User: The target is an excisionase from Burkholderiales.

Target sequence: MSKRVKLLDWAERHFDPVPSLWTLRRLVRDGKIEPKPVKVGKCYYVQEDARPIDHNQRQTLLDRVRARKAA

Starting antibody Fv, numbered sequentially along each chain: VH: QVQLQQSGPELVRPGVSVKISCKGSGYNFTDYEMHWVKQSHAKSLEWIGVFFTFDDSTNYNQKFKGRATMTVDKSSSTAYMELARLTSEDSAIYYCARSVRIYFGLSGMGYWGQGTSVTVSS VL: DIVLTQSPASLAVSLGQRATISCRASESVIEVFGSPLNWFQQKPGQPPKLLISAASRLQSGVPARFIGSGSGTDFSLNIHPVEEDDTAMYFCQQFLNGRATFGGGTKLEIK

This is the structural model for those sequences.
């Protein structure tokens, strides 16, 4: 089980540029982060190896990974 | 059939407060953000703020900080906006607007209430 | 706050012709997943109606003759062909970083 980090810290590892906190809150609400983040106090915490999930973008994500390796 | 029903017109004197209600129906209230928007002229729209019903976060237009207060009652699916220390410049139509999902974290104001007319007269 | 400047303030267009409304932002309106720049139509006595979201995404039930385009600081709404029902006020609106602002509006009249 990987440790949990704050939502913004997690986002800094998965997106460039980093989404706004408001966009990230929408992703949490919409179930687009797996495993689901947990709210502790006023902050969301997420497993550091959690993944953004978009069923309609699955193929595009694979293409981005392949493009990075080819560079 | 998403519907947003706002409270009726208000006629008030300067210096008092007004509290406008916006009852949402036809959807799960905590799944969508609620915005408040002022229209003082036929062509002038000002955003007051957004209430994120999922986690109770708020963000206000700096122009309205300290005068506008947004709250919700989740049990009745009703949003409220209270505006304090009214002047004649606050005479306007006030709208609530529910978000819609656009794409992967993007959002827009897709459903609007009918508007609440506020008239501040001396 | 990001200032949105619409031009022109009003225009009159002949039926069937092209109407072009410009929206210029004081700062770049870009988010990682798209541009949070929206367009609204408002007819007298009615609330605004969302036409275009994310700069170019057509809302359900909106005719394809409404075309949003642009990125960064320069956005436009094109209506072609213009129809009688298009007489209205049009507003651009941005929603970057959880804060919204509106343009000043453009009145479109059909000659």
């Amino acid at each position: 089980m990987s440790k949990r980090v704050k939502l913004l810290d997690w986002a800094e590892r998965h997106f460039d540029p980093v989404p706004s906190l408001w966009t990230l809150r929408r992703l949490v609400r919409d179930g687009k982060i797996e495993p689901k983040p947990v709210k502790v106090g006023k902050c969301y915490y997420v497993q550091e190896d959690a993944r953004p999930i978009d069923h309609n973008q699955r193929q595009t994500l694979l293409d981005r990974v392949r493009a990075r390796k080819a560079a | 059939q998403v519907q947003l029903q706002q409270s009726g017109p208000e006629l008030v004197r300067p210096g008092v407060s007004v509290k406008i209600s916006c009852k949402g129906s036809g959807y799960n209230f905590t799944d969508y953000e609620m915005h408040w928007v002022k229209q003082s002229h036929a062509k002038s729209l000002e955003w007051i703020g957004v209430f994120f019903t999922f986690d109770d976060s708020t963000n206000y237009n700096q122009k309205f900080k300290g005068r506008a207060t947004m709250t919700v009652d989740k049990s009745s699916s009703t949003a409220y906006m209270e505006l304090a220390r009214l002047t004649s410049e606050d005479s306007a139509i006030y709208y609530c607007a529910r978000s819609v999902r656009i794409y992967f974290g993007l959002s827009g104001m897709g459903y609007w209430g009918q508007g609440t007319s506020v008239t501040v007269s001396s | 706050d990001i200032v949105l400047t619409q031009s022109p303030a009003s225009l009159a267009v002949s039926l069937g012709q092209r109407a072009t409304i410009s929206c210029r932002a004081s700062e770049s309106v870009i988010e990682v997943f798209g541009s949070p720049l929206n367009w609204f139509q408002q007819k007298p006595g009615q609330p605004p109606k969302l036409l275009i979201s994310a700069a170019s995404r057509l809302q359900s039930g909106v005719p394809a003759r409404f075309i949003g385009s642009g990125s960064g600081t320069d956005f436009s709404l094109n209506i072609h062909p213009v129809e009688e029902d298009d007489t209205a006020m049009y507003f651009c609106q941005q929603f970057l970083n959880g804060r919204a602002t509106f343009g000043g509006g453009t009145k479109l009249e059909i000659k």

Model: All structures and binding effects here are computational predictions, with no experimental measurements behind them.

User: True or false: VH D55->E with VL F33->L changes binding very little.

Model: False; predicted binding deteriorates sharply. VH D55 forms a salt bridge with target R25 and hydrogen bonds with target K39 and Y44, while VL F33 rests against target F15, P19, T23 and L27. The longer acid or the missing ring could spoil that fit, but this design has no reliable pose to show which.

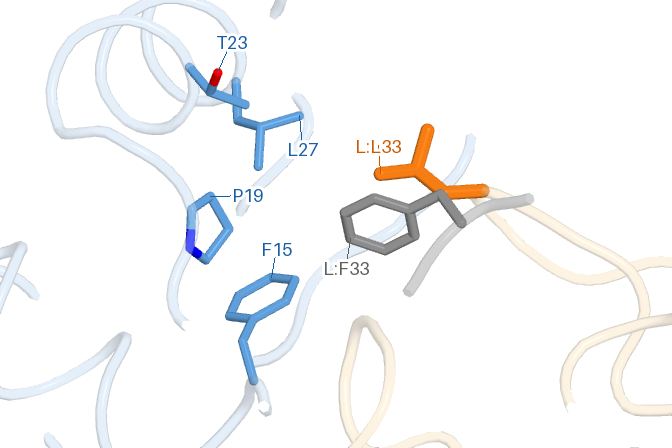
VL F33->L near target F15, P19, T23 and L27, with the old side chain gray, the new one orange and target residues blue. These views use one predicted model apiece and draw its polar contacts as dashes; the text goes by what most predictions agree on, which may be fewer bonds.

User: Predict the direction in which VH F54->I shifts affinity.

Model: Downward; predicted affinity drops steeply. VH F54, in CDR-H2, lies against target R29 and Y44. The new contacts are uncertain, but a flat ring plausibly suits arginine and tyrosine better than branched isoleucine does.

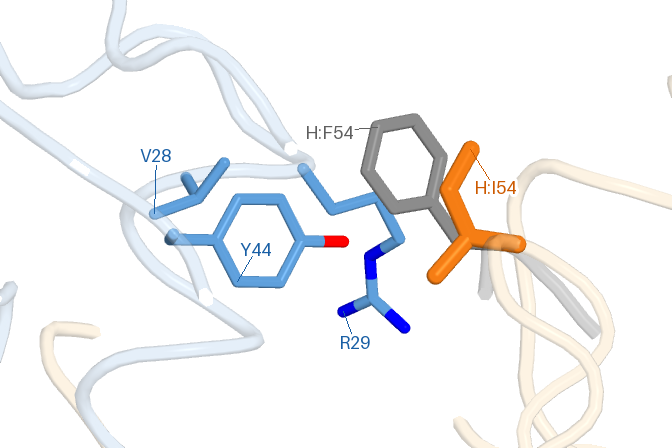
VH F54->I laid onto the earlier pose, beside target V28, R29 and Y44.

User: Could VH Y103->L with VL G98->F weaken the interaction?

Model: Yes, it is expected to weaken it greatly. VH Y103 has no consistent target contact, and VL G98 only grazes target W22. A ring replacing glycine might crowd CDR-L3, though with two substitutions and no dependable pose, the cause stays open.

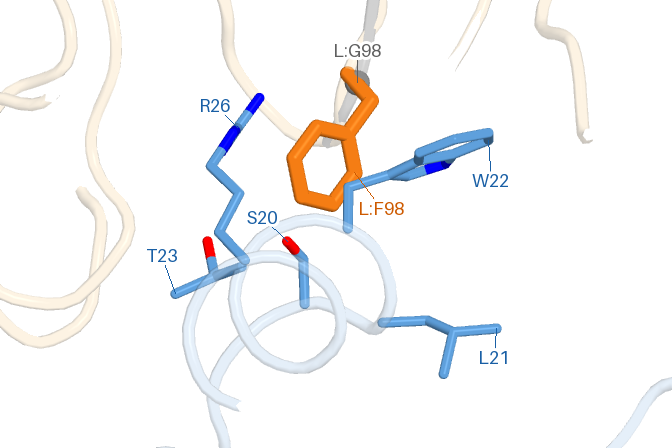
VL G98->F laid onto the earlier pose, near target S20, W22 and R26.

User: True or false: VH N59->F with VH R101->K makes little difference.

Model: False; modelled binding deteriorates. VH N59 touches target W22, and VH R101 forms a salt bridge with target D30. The design cannot be placed with confidence, so contacts cannot tell us which substitution hurts.

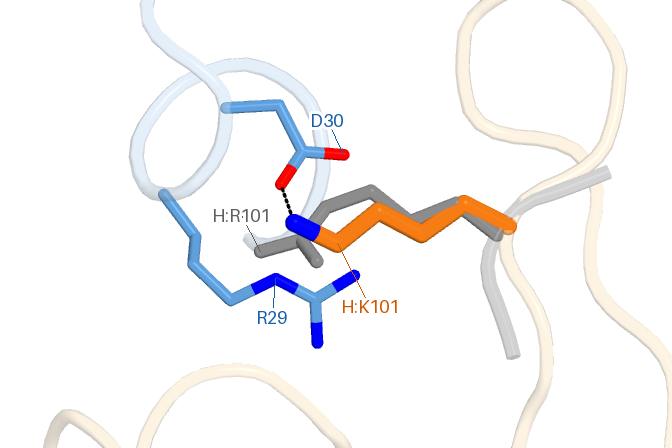
VH R101->K beside target R29 and D30.

User: Which way does VH F104->M shift affinity?

Model: Upward; predicted affinity rises, and this becomes the running best. In CDR-H3, methionine meets target L27, K32 and D54, just as phenylalanine does. Its flexible chain may settle into that patch more comfortably. Elsewhere, VL V32 gains contact with target F15, while VL F33 loses target T23.

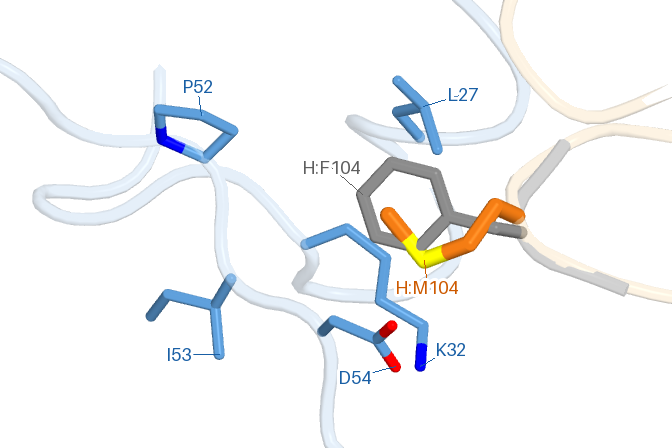
VH F104->M among target L27, K32, I53 and D54.

User: Could adding VH G105->R weaken the interaction?

Model: Yes, the prediction is much weaker binding. VH G105 makes a backbone hydrogen bond with target R26. No trustworthy pose emerges for arginine, but its positive charge may be repelled by target R26 and K32.

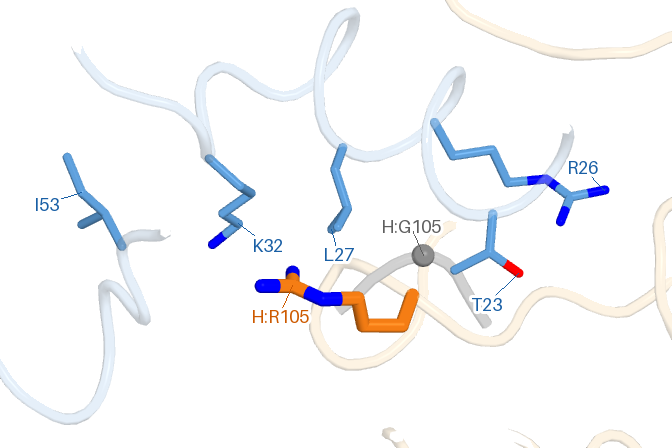
VH G105->R laid onto the earlier pose, near target R26, L27 and K32.

User: True or false: compared with the running best, VH N59->D changes binding very little.

Model: False; computed binding deteriorates badly. Aspartate trades asparagine's packing against target W22 for a hydrogen bond. Although VH V50 gains contact with that tryptophan, VH S57 loses it, and VH D55 loses its salt bridge to target R25. The new bond seems to come at the cost of the surrounding CDR-H2 fit.

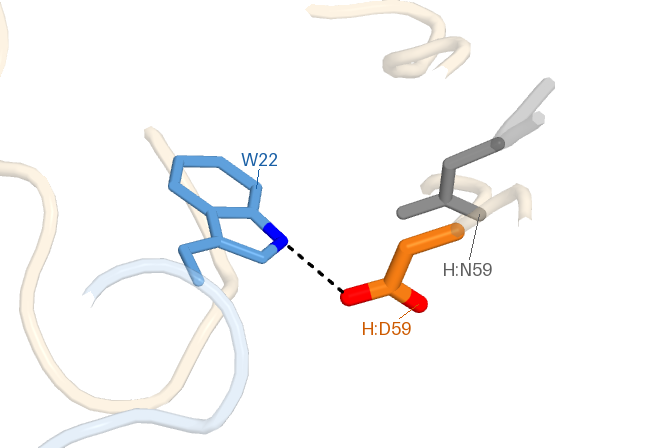
VH N59->D beside target W22.

User: Predict how VH T58->V with VH G105->E shifts affinity.

Model: In neither direction; predicted affinity is about unchanged, so neither substitution is kept. VH V58 gives up threonine's faint contact with target W22. VH E105 retains the backbone bond to target R26, packs against target R26 and L27, and forms a salt bridge with target K32, so a long side chain can fit here. However, it sits near negative target D30, and VH M104 loses target L27, which may cancel the gains.

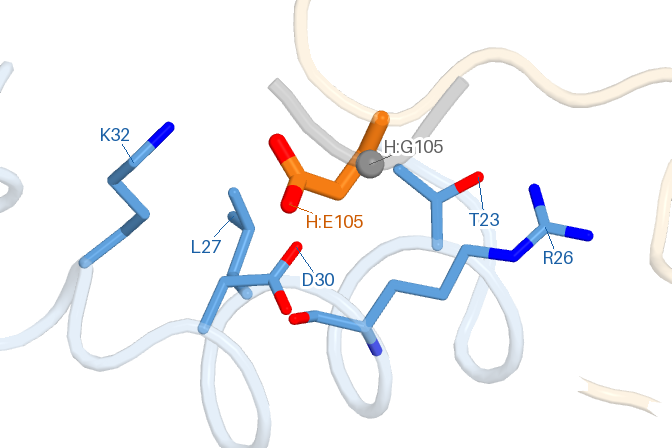
VH G105->E among target R26, L27, D30 and K32.

User: Could VH F52->M with VL V32->F weaken the interaction?

Model: Unlikely; the pair is predicted to strengthen it, and both join VH M104 in the running best. VH M52 keeps the ring's contacts with target W22, R25 and R26. In CDR-L1, VL F32 keeps target F15 and P19 and exchanges P17 for D16. Target W22 also gains a hydrogen bond from VH E33 and packing from VH V50. Closer packing may explain the gain, but neither substitution can be credited alone.

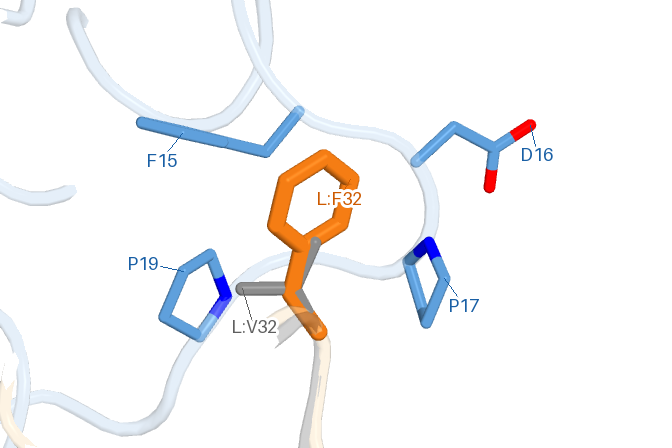
VL V32->F beside target F15, D16, P17 and P19.

User: True or false: VH S57->E changes binding very little.

Model: True; modelled binding stays similar, and serine remains. Both side chains lie against target W22 and R25, and glutamate forms no salt bridge there. Target R29 simply swaps its salt bridge partner from VH E33 to VH D31.

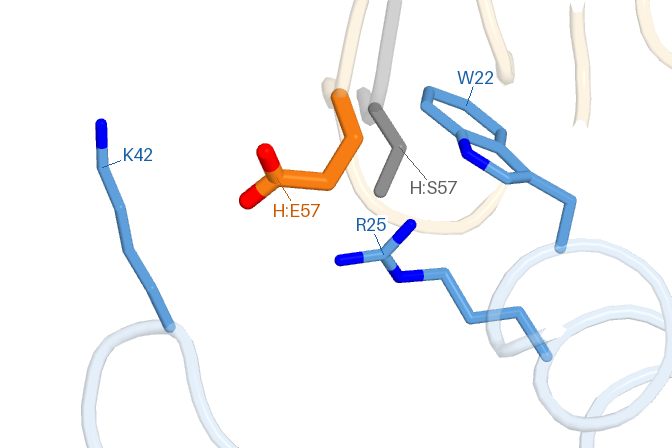
VH S57->E near target W22, R25 and K42.

User: In which direction does VH S57->L with VL G98->N move affinity?

Model: Neither; expected affinity holds about level, and the running best stands. Leucine keeps serine's contacts with target W22 and R25. VL N98 goes beyond glycine's light touch, meeting target W22 and hydrogen bonding to target R26. Losses elsewhere may offset this, including the bond from VH E33 to target W22 and the contact of VH F54 with target Y44.

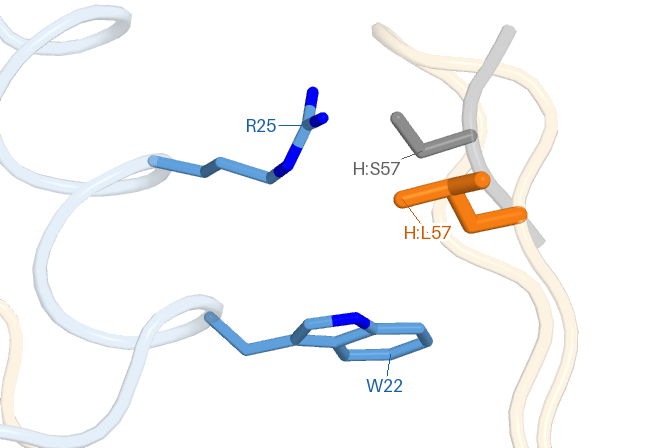
VH S57->L beside target W22 and R25.

User: Could VH Y103->F weaken the interaction?

Model: Unlikely; it is predicted to stay similar, and tyrosine is retained. In the running best, VH Y103 hydrogen bonds to target D54, which phenylalanine only brushes. That bond apparently adds little, perhaps because water serves the aspartate equally well.

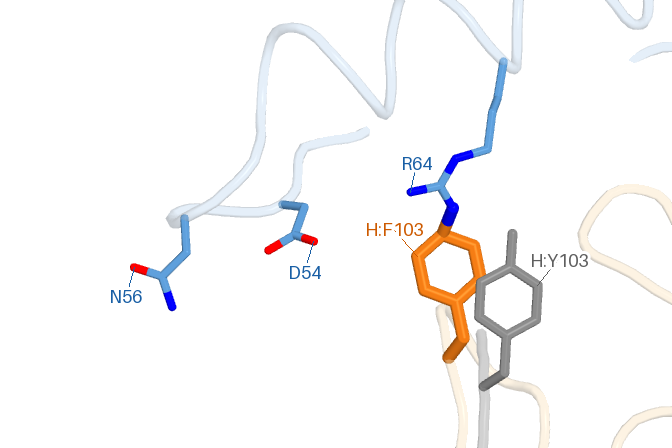
VH Y103->F near target D54, N56 and R64.

User: True or false: VH F54->M hardly alters binding.

Model: False; predicted binding deteriorates. Methionine still reaches target R29 but loses target Y44. Together with the isoleucine design, this suggests that being hydrophobic is insufficient here and that the aromatic ring matters.

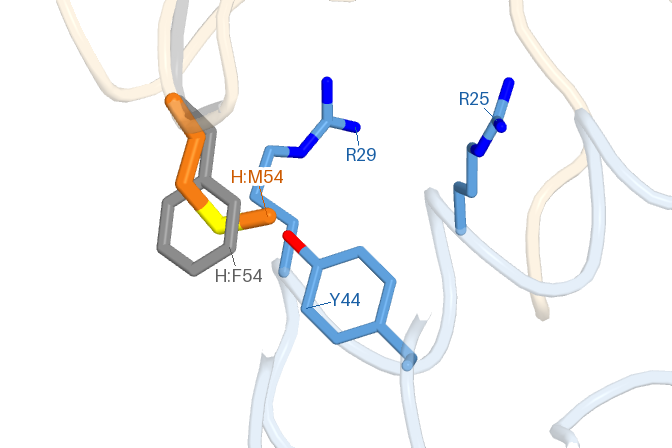
VH F54->M near target R25, R29 and Y44, with the old binder laid onto the new pose.

User: Predict the direction for VH R101->K alone.

Model: Upward; computed affinity rises, and lysine enters the running best. Like arginine, it packs against target D30 and forms a salt bridge with it, close to positive target R29, so the contacts do not explain the gain. The result casts suspicion on VH N59->F in the earlier pairing, although the surrounding design differs.

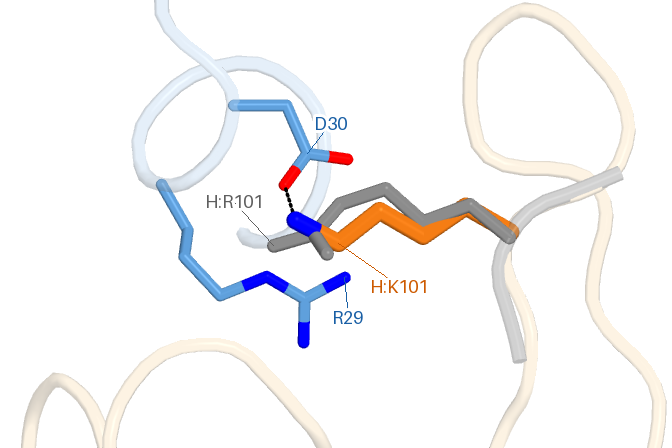
VH R101->K with target R29 and D30.

User: Could VL E31->A weaken the interaction?

Model: Yes, a large loss is predicted. VL E31 hydrogen bonds to target T23 in the running best, which alanine's methyl group cannot do. The design has no convincing pose; the glutamate may help hold CDR-L1 in place.

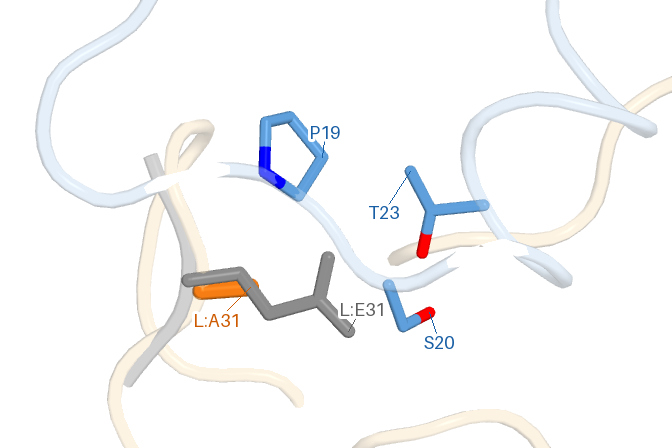
VL E31->A laid onto the earlier pose, beside target P19, S20 and T23.

User: True or false: VL F95->Y with VL G98->S changes binding very little.

Model: False; modelled binding declines. VL F95 presses against target W22 and R26, whereas tyrosine only skims the arginine. VL S98 gains packing with target W22 and a hydrogen bond to target R26. Asparagine makes those same contacts in a roughly neutral design, so the tyrosine is the likelier problem, though it is not tested alone.

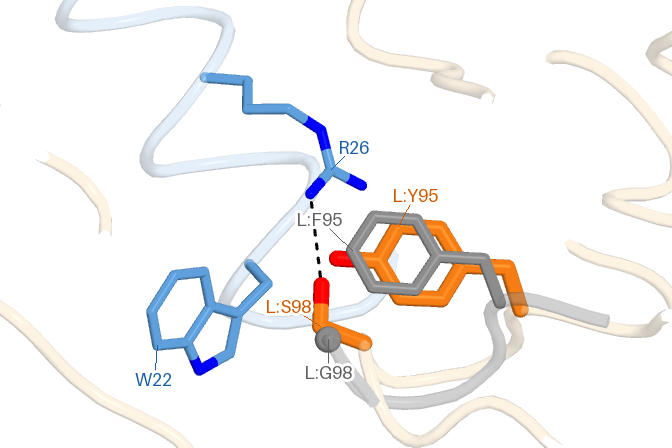
VL G98->S and VL F95->Y beside target W22 and R26.

User: Which way does VH M52->D with VL G98->D shift affinity?

Model: Downward; predicted affinity falls a long way. VH D52 still touches target W22 and gains salt bridges with target R25 and R29, but loses methionine's packing against target R25 and R26. VL D98 adds hydrogen bonds to target S20 and the backbone of target W22. Meanwhile, VH D31 and VH D55 lose their backbone bonds to target R29 and K39, respectively. Stripping water from two acids and disturbing those bonds may cost more than the new pairings repay.

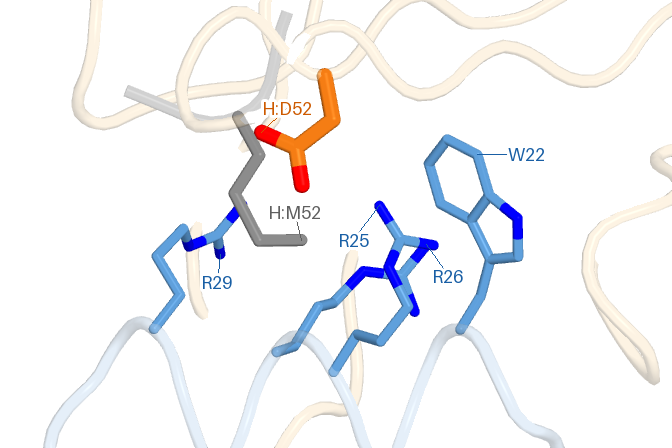
VH M52->D among target W22, R25, R26 and R29.

User: Which design is best overall?

Model: The one carrying VH F52->M, VH R101->K, VH F104->M and VL V32->F. It is predicted to bind far better than the starting design, with a confidently modelled interface.

Final sequence: VH: QVQLQQSGPELVRPGVSVKISCKGSGYNFTDYEMHWVKQSHAKSLEWIGVFMTFDDSTNYNQKFKGRATMTVDKSSSTAYMELARLTSEDSAIYYCARSVKIYMGLSGMGYWGQGTSVTVSS VL: DIVLTQSPASLAVSLGQRATISCRASESVIEFFGSPLNWFQQKPGQPPKLLISAASRLQSGVPARFIGSGSGTDFSLNIHPVEEDDTAMYFCQQFLNGRATFGGGTKLEIK

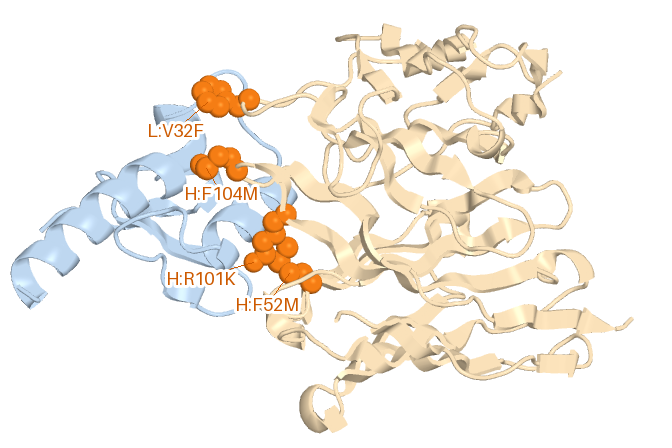
The final complex, with the target pale blue, the binder pale orange and side chains that differ from the start as orange spheres.

User: What does this target want from a binder?

Model: The predictions favor nonpolar packing along the target's helical stretch from W22 to D30, supported by well-placed charges. VH M52 and VL F95 cover target W22 and R26, and aromatic VH F54 meets target R29. Acidic VH E33 pairs with target R26 and R29, and VH K101 with target D30.

Around that core, they favor flexible VH M104 against target L27 and K32, and the rings of VL F32 and VL F33 against target F15. They also support keeping neutral VH N59 by target W22, VH D55 bonded to target K39 and Y44, and VL E31 bonded to target T23. VH S57 tolerates substitution, and VH Y103 can lose its hydroxyl.

They disfavor removing the VH F54 ring or the VL E31 acid, placing arginine at VH 105 or aspartate at VH 59, and putting aspartates at VH 52 and VL 98 together. Even on this arginine-rich surface, extra salt bridges do not ensure better predicted binding.